# Fitting a minibinder to a DUF4440 domain-containing protein

An arginine on a strand of our target, a DUF4440 domain-containing protein, places a positive charge among the hydrophobic side chains of the binding site. What should a 64-residue minibinder offer such a surface? Every structure and binding effect here is computed, not measured.

Target sequence: MEDVKQVVRDSDRHQDNPDGFADLLADDANLVNIAGRRLRGREVIRATYRKAMATPLGQVRTRIEIHDAWLVLPDTAVVVATKHVSDERDGTNVPLPEQGAVTFVLTKQNGTWLIASIQTTPIK

Starting binder: MLKLTKEDKDYVDAVADYAFAQLNQKFTNKNLRDLAEELGLEKKEDSVRFYFAEKYGDYYDPEN

Predicted complex (target, then binder):
């Protein structure tokens, strides 16, 4: 189970590295954001993150706090976490943004845990 | 207002989707101004704000 949690931590560490982030995803991974929009596929997600890294928003950092992880099936895991956002951009006075409850679904493919789905629900 | 091309909209949408996915946060006028400048769309800033408000209204805070 620690290897599943490590993939989730690596995804947070690689948030500013689109290739490193995308390499943790299954080919057909889905990402559903707080606006209810679905990014369908590793390469769509990679391209989206690359565009964002070209803007100052790419400098905003997050931290994942894992609450629980379990196997639904031998090769399928679920991780539930809170994503904390801090704006570490120099000179900003923007208040800390909202937190999100995040669910990850992971699949084990050829001995490697990959993220199959990420969905975030805003915490009010 | 100057018109946004499809490429302009695709870029705005990608950045919005990243912010919604990774940062859990609304956009502000400052964020959209910064976005427009980075994309070379500073002369279309009003169009970018209008497009964003129409498409993502619940996630746009024009007072900041």
């Amino acid at each position: 189970m620690e290897d599943v949690k490590q993939v989730v931590r690596d995804s947070d560490r690689h948030q500013d590295n689109p290739d490193g982030f995308a390499d943790l995803l299954a080919d057909d991974a889905n990402l559903v954001n707080i606006a209810g929009r679905r990014l369908r596929g590793r390469e769509v997600i990679r391209a989206t993150y690359r565009k964002a890294m070209a803007t100052p928003l790419g400098q905003v950092r997050t931290r994942i706090e894992i609450h629980d992880a379990w196997l639904v099936l031998p090769d399928t895991a679920v991780v539930v976490a809170t994503k904390h956002v801090s704006d570490e951009r120099d000179g900003t006075n923007v208040p800390l943004p909202e937190q999100g409850a995040v669910t990850f679904v992971l699949t084990k493919q050829n001995g490697t845990w990959l993220i199959a789905s990420i969905q975030t629900t805003p915490i009010k | 207002m100057l018109k946004l091309t499809k490429e302009d909209k695709d870029y705005v949408d990608a950045v919005a989707d990243y912010a919604f996915a990774q940062l859990n946060q609304k956009f502000t006028n400052k964020n959209l101004r910064d976005l427009a400048e980075e994309l070379g769309l500073e002369k279309k800033e009003d169009s970018v704000r209008f497009y964003f408000a129409e498409k993502y209204g619940d996630y746009y805070d024009p007072e900041n």

Each round mutates the parent, meaning the best binder so far. Mutations carry forward only when the variant outranks it.

## Round 1

Problem: Asp17, in binder helix 1, forms a salt bridge with target Arg37, hydrogen-bonds to Asn33 and touches Leu39. A colleague expects Asp17 to Leu to weaken binding. Does the prediction agree?

Solution: Yes, it does. No reliable pose emerges, plausibly because leucine can supply neither the charge nor the side-chain hydrogen bond.

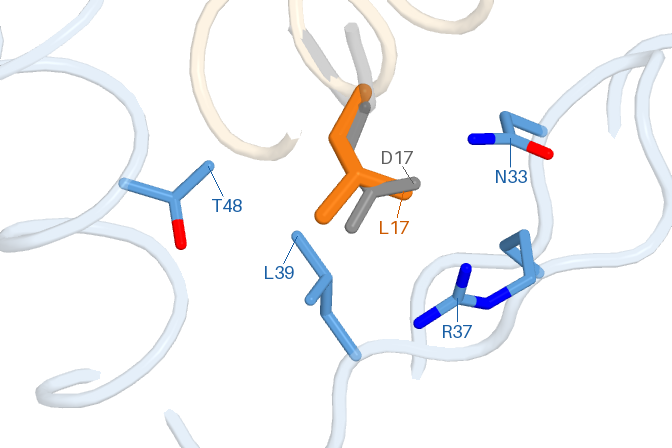
Asp17 to Leu, with the old side chain gray, the new one orange, and target Asn33, Arg37 and Leu39 blue. Only one of the repeated predictions is pictured each time, with dashes for its possible hydrogen bonds; a bond that most other predictions lack is treated as absent in the text.

## Round 2

Problem: In helix 1, Tyr11 rests on target Lys51, and Tyr18 on target Tyr49, Ala52 and Met53. Would Tyr11 to Asp with Tyr18 to Phe tighten the binder's hold on the target or loosen it?

Solution: The pair is predicted to loosen it, and the pose is uncertain. Losing either Tyr11's ring or Tyr18's hydroxyl could be responsible.

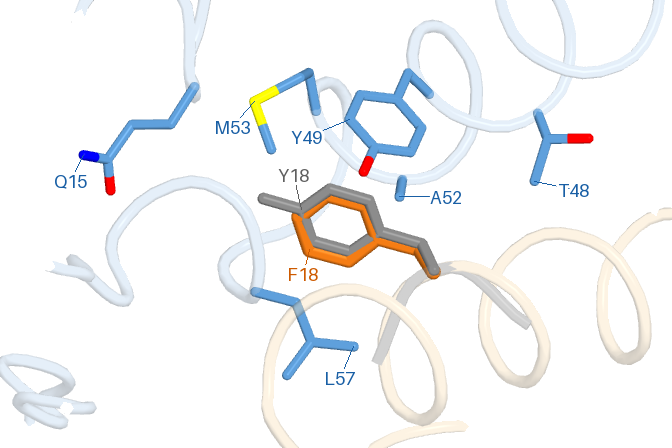
Tyr18 to Phe, near target Tyr49, Ala52 and Met53.

## Round 3

Problem: Ala14 in helix 1 meets target Thr48 and Lys51, while loop residue Asn24 meets target Val85 and Gln99. Where does Ala14 to His with Asn24 to Gln land relative to the parent?

Solution: Below it in predicted binding, with no dependable pose. Both side chains grow, so either might crowd its neighbours.

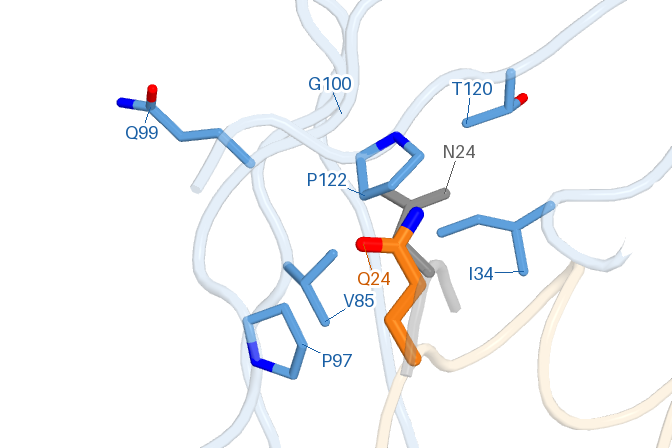
Asn24 to Gln, near target Val85 and Gln99.

## Round 4

Problem: Loop residue Phe27 lies against target Leu57, and binder Leu39, in helix 2, has no steady partner. Which binds more tightly, the parent or Phe27 to Leu with Leu39 to Phe?

Solution: The variant, by a large predicted margin, and it becomes the parent. Leu27 only grazes target Leu57, but Phe39 covers target Lys51, Ala54 and Thr55. Binder Asn31 and Asp34 gain target Leu57 and Pro56 respectively, while binder Val15 and Asn24 lose some packing. The new ring may seat helix 2, though neither mutation is tested alone.

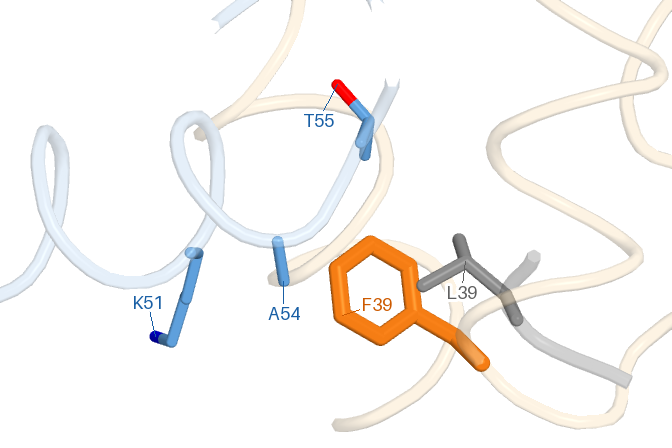
Binder Leu39 to Phe, near target Lys51, Ala54 and Thr55.

## Round 5

Problem: In helix 1, Ala14 touches target Thr48 and Lys51. Ala21 touches target Leu31 and Asn33, and its backbone hydrogen-bonds to Lys83. Does Ala14 to Arg with Ala21 to Lys impair binding?

Solution: Yes, predicted binding suffers severely. The pose is unresolved, but long, positive side chains could meet crowding and repulsion near the target's lysines.

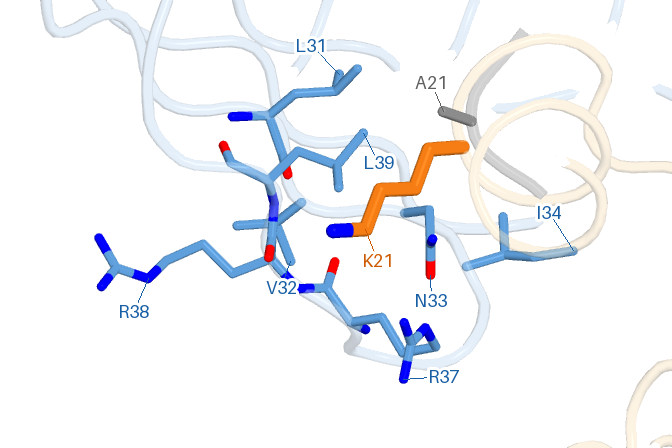
Ala21 to Lys, overlaid on the parent's pose near target Leu31 and Asn33.

## Round 6

Problem: Binder Tyr18 nestles against target Tyr49, Ala52 and Met53. Is a colleague justified in expecting Tyr18 to Asn to bind more poorly?

Solution: Yes, far more poorly in the prediction, which yields no trustworthy pose. A short amide probably cannot replace the phenol ring against this target helix.

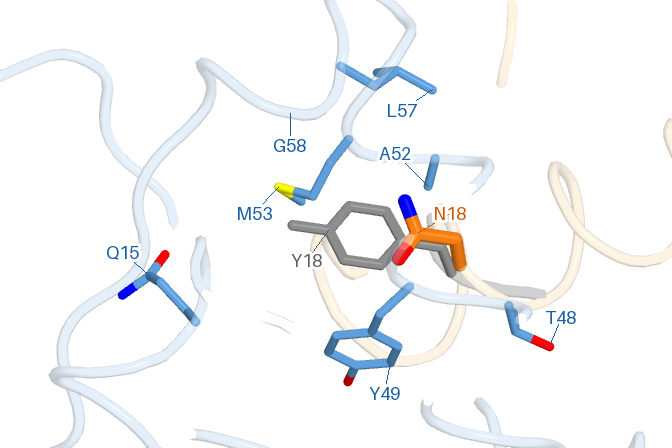
Tyr18 to Asn, overlaid on the parent's pose near target Tyr49, Ala52 and Met53.

## Round 7

Problem: Loop residue Leu23 contacts target Leu57 and Val60, and Glu38 in helix 2 contacts target Ala54 and Thr55. Would Leu23 to Gly with Glu38 to Ala help or hurt?

Solution: They help predicted binding, and both carry forward. Gly23 only brushes target Ile34, Val85 and Glu98, while Ala38 keeps the glutamate's partners. Hydrogen bonds appear from binder Asp17's backbone to target Asn33, and from binder Tyr18 to target Gln15's backbone. Target Lys83 trades binder Ala21 for Gln22. Glycine's flexibility may let the loop resettle, but Ala38 could also contribute.

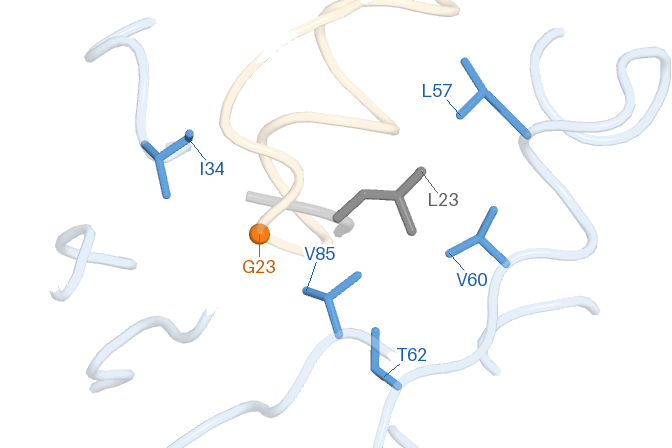
Leu23 to Gly, near target Leu57, Val60 and Val85.

## Round 8

Problem: Binder Asn31, in helix 2, leans on target Leu57. Where does Asn31 to Met rank against the parent?

Solution: Below it in computed binding. Methionine still touches Leu57, so the contacts do not explain the drop.

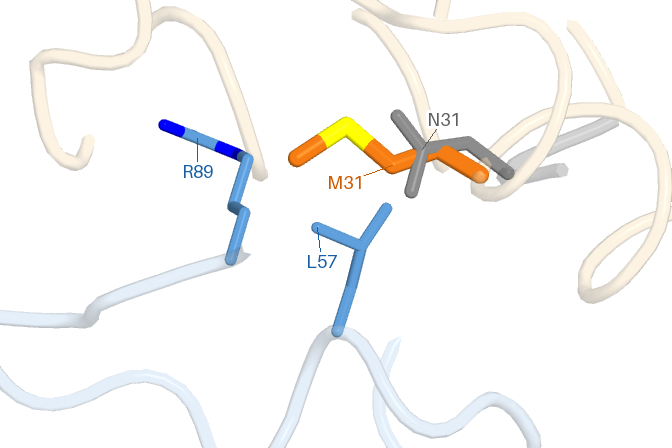
Asn31 to Met, near target Leu57 and Arg89.

## Round 9

Problem: Loop residue Gln22 touches target Thr62 and hydrogen-bonds to Lys83. Compare Gln22 to Asn with the parent: which holds the target more tightly?

Solution: The variant is predicted to, and becomes the parent. Asn22 keeps the bond to target Lys83, adds one to Tyr49 and rests on Gln15. Binder Tyr18 gains packing with target Gln15, and binder Tyr59 touches target Ile34 and bonds to its backbone. The shorter amide seems to fit this polar spot better.

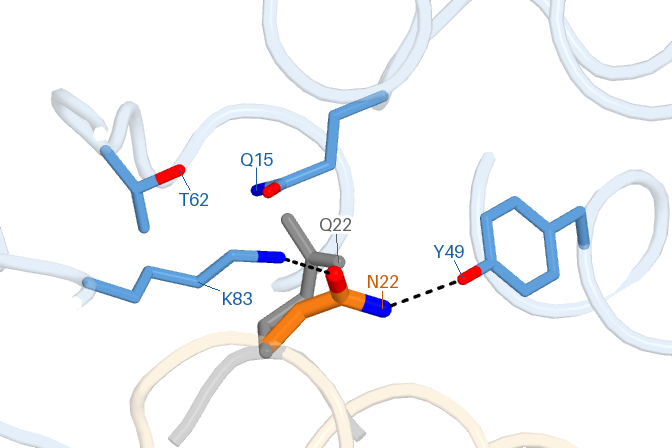
Gln22 to Asn, near target Gln15, Tyr49, Thr62 and Lys83.

## Round 10

Problem: In helix 2, Asn31 contacts target Leu57, and Leu35 skims target Thr55. Does Asn31 to Gln with Leu35 to Phe impair binding?

Solution: Yes, modelled binding weakens. Phe35 settles on target Thr55 and Leu57, but Gln31 hardly reaches Leu57. Binder Tyr18 swaps target Gly58 for Leu57, binder Val15 leaves target Thr55, and binder Gln25 loses its bond to target Gln99's backbone. The added bulk may displace neighbours.

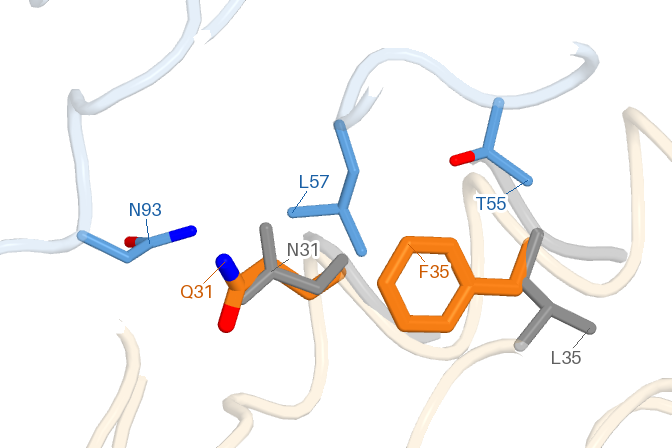
Leu35 to Phe and Asn31 to Gln, near target Thr55 and Leu57.

## Round 11

Problem: Binder Asp17 bonds with target Asn33 and Arg37, while binder Ala21 lightly touches target Leu31, Asn33, Lys83 and Thr120. A colleague suspects that Asp17 to Trp with Ala21 to Tyr weakens binding. Do you agree?

Solution: The prediction does, showing a large loss and no settled pose. The salt bridge becomes impossible, and the big rings may not fit.

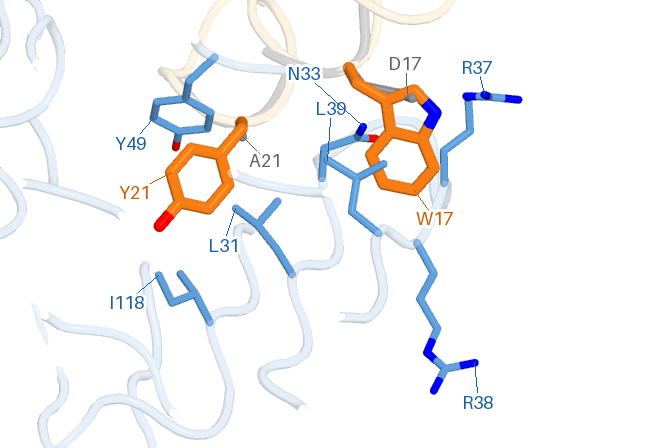
Asp17 to Trp and Ala21 to Tyr, overlaid on the parent's pose near target Leu31, Asn33 and Arg37.

## Round 12

Problem: Binder Ala21 grazes the target around Leu31. Loop residue Tyr59 lies on target Ile34 and Ala35, bonding to Ile34's backbone. Would Ala21 to Asn with Tyr59 to Thr bind more strongly or more weakly?

Solution: Far more weakly, as computed. Asn21 presses on target Leu31, but Thr59 scarcely reaches target Ile34. Binder Asn22 loses its bond to target Tyr49, and binder Val15 and Tyr18 shed some packing. Threonine may be too short, asparagine too large, or both.

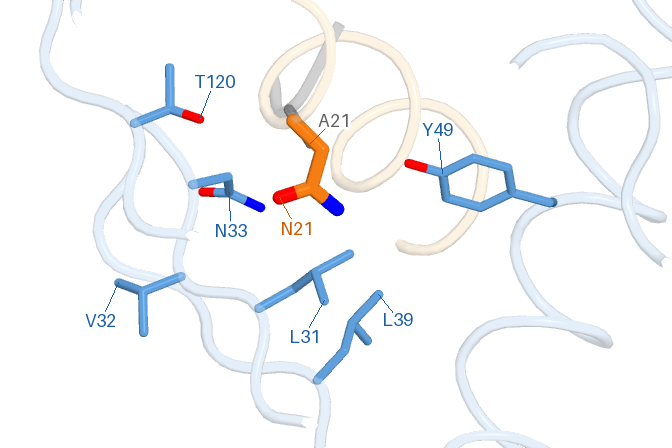
Ala21 to Asn, near target Leu31, Asn33 and Tyr49.

## Round 13

Problem: In the binder's loops, Asn24 brushes target Ile34, Leu57 and Glu98, and Lys43 makes no lasting contact. Where does Asn24 to Ser with Lys43 to Pro land?

Solution: On par in predicted binding, so the parent stays. Contacts at both positions are unchanged, suggesting that neither bears much load.

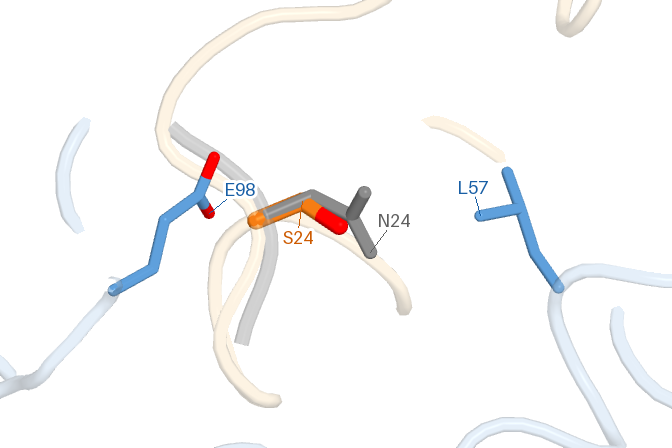
Asn24 to Ser, near target Leu57 and Glu98.

## Round 14

Problem: Val15, in helix 1, sits against target Thr55. Which binds more tightly, Val15 to Pro or the parent?

Solution: The parent, by prediction. Pro15 touches target Ala52 and Thr55, but binder Tyr18 and Asn22 lose packing with target Gln15, as does binder Asn31 with target Leu57. Proline lacks a backbone amide hydrogen and probably distorts the helix.

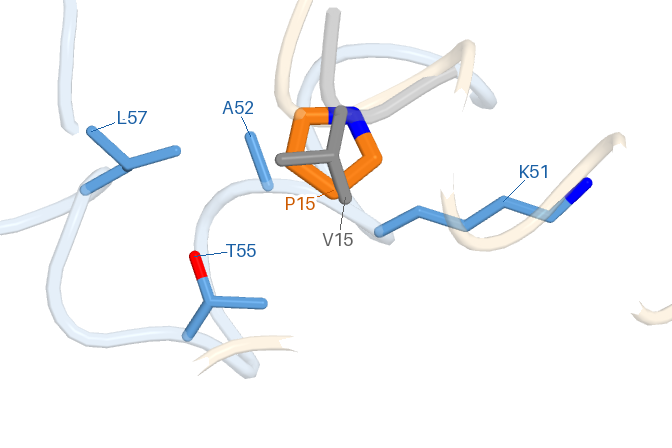
Val15 to Pro, near target Ala52 and Thr55.

## Round 15

Problem: Binder Asp17 engages target Asn33, Arg37 and Leu39, and binder Tyr59 engages target Ile34 and Ala35. Does Asp17 to Leu with Tyr59 to Ser harm binding?

Solution: Yes, predicted binding falls sharply, and the binder cannot be placed reliably. Leu17 alone hurts in round 1, and losing the tyrosine's reach may compound the damage.

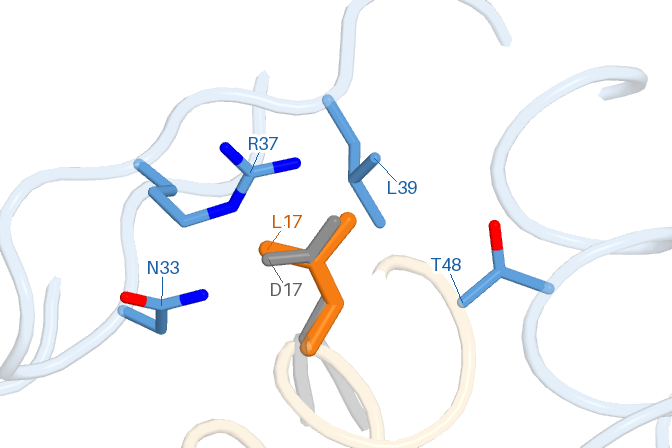
Asp17 to Leu, overlaid on the parent's pose near target Asn33, Arg37 and Leu39.

## Round 16

Problem: Loop residue Asn22 bonds to target Tyr49 and Lys83, and Asp34 in helix 2 touches target Pro56. Is it true, as a colleague thinks, that Asn22 to Phe with Asp34 to Tyr binds more poorly?

Solution: Yes, the predicted loss is large and the pose unclear. Phenylalanine cannot make the amide's hydrogen bonds, though Tyr34 may share the blame.

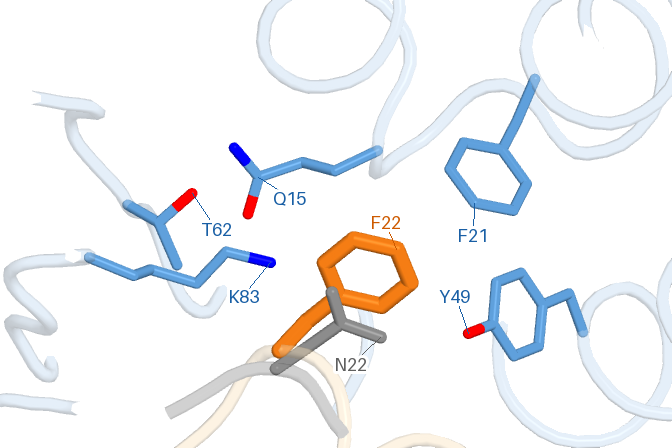
Asn22 to Phe, near target Gln15, Tyr49 and Lys83.

## Round 17

Problem: In the binder's loop, Asn22 meets target Gln15, Tyr49 and Lys83, while Leu27 just reaches target Leu57. Would Asn22 to Phe with Leu27 to Phe improve binding or worsen it?

Solution: It greatly worsens predicted binding, leaving no convincing pose. Phe22, shared with round 16, is the likelier cause, although it is never tested alone.

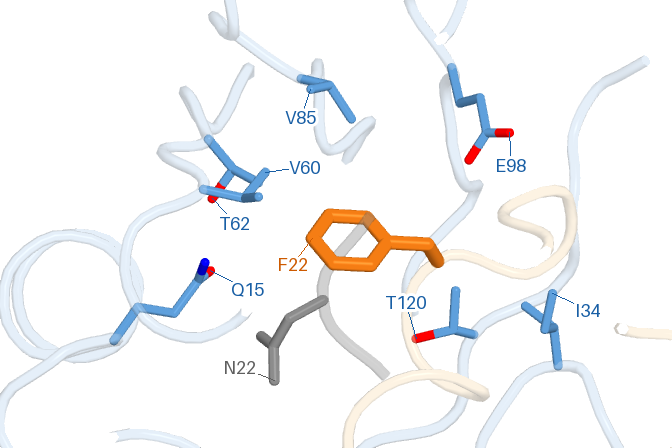
Asn22 to Phe, overlaid on the parent's pose near target Gln15, Val60 and Thr62.

## What the target wants

The best design is the round 9 variant, predicted to bind far better than the start and with a confidently modelled interface. It carries Gln22 to Asn, Leu23 to Gly, Phe27 to Leu, Glu38 to Ala and Leu39 to Phe.

Final binder: MLKLTKEDKDYVDAVADYAFANGNQKLTNKNLRDLAEAFGLEKKEDSVRFYFAEKYGDYYDPEN

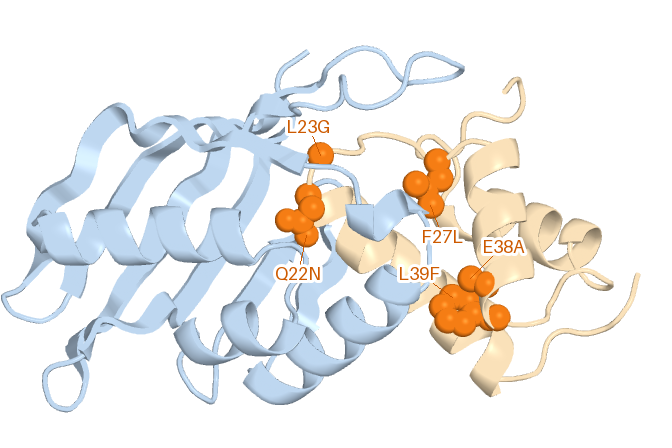
The final complex, with the target pale blue, the binder pale orange and side chains that differ from the start as orange spheres.

On binder helix 1, the predictions favor an aspartate at position 17 for target Arg37 and Asn33, and a tyrosine at 18 against target Tyr49, Ala52 and Met53. In the following loop they favor a short amide at 22, bonding to target Tyr49 and Lys83. Binder Phe20, never varied, and Tyr59 hold the target loop at Ile34 and Ala35.

With less certainty, because the mutations come in pairs, the predictions favor an aromatic ring at binder position 39 over target Lys51, Ala54 and Thr55, alongside leucine at 27, tyrosine at 59 and small residues at 14, 21, 23 and 38. They disfavor hydrophobic replacements at binder positions 17 and 22, longer side chains at 31, and proline at 15 within helix 1.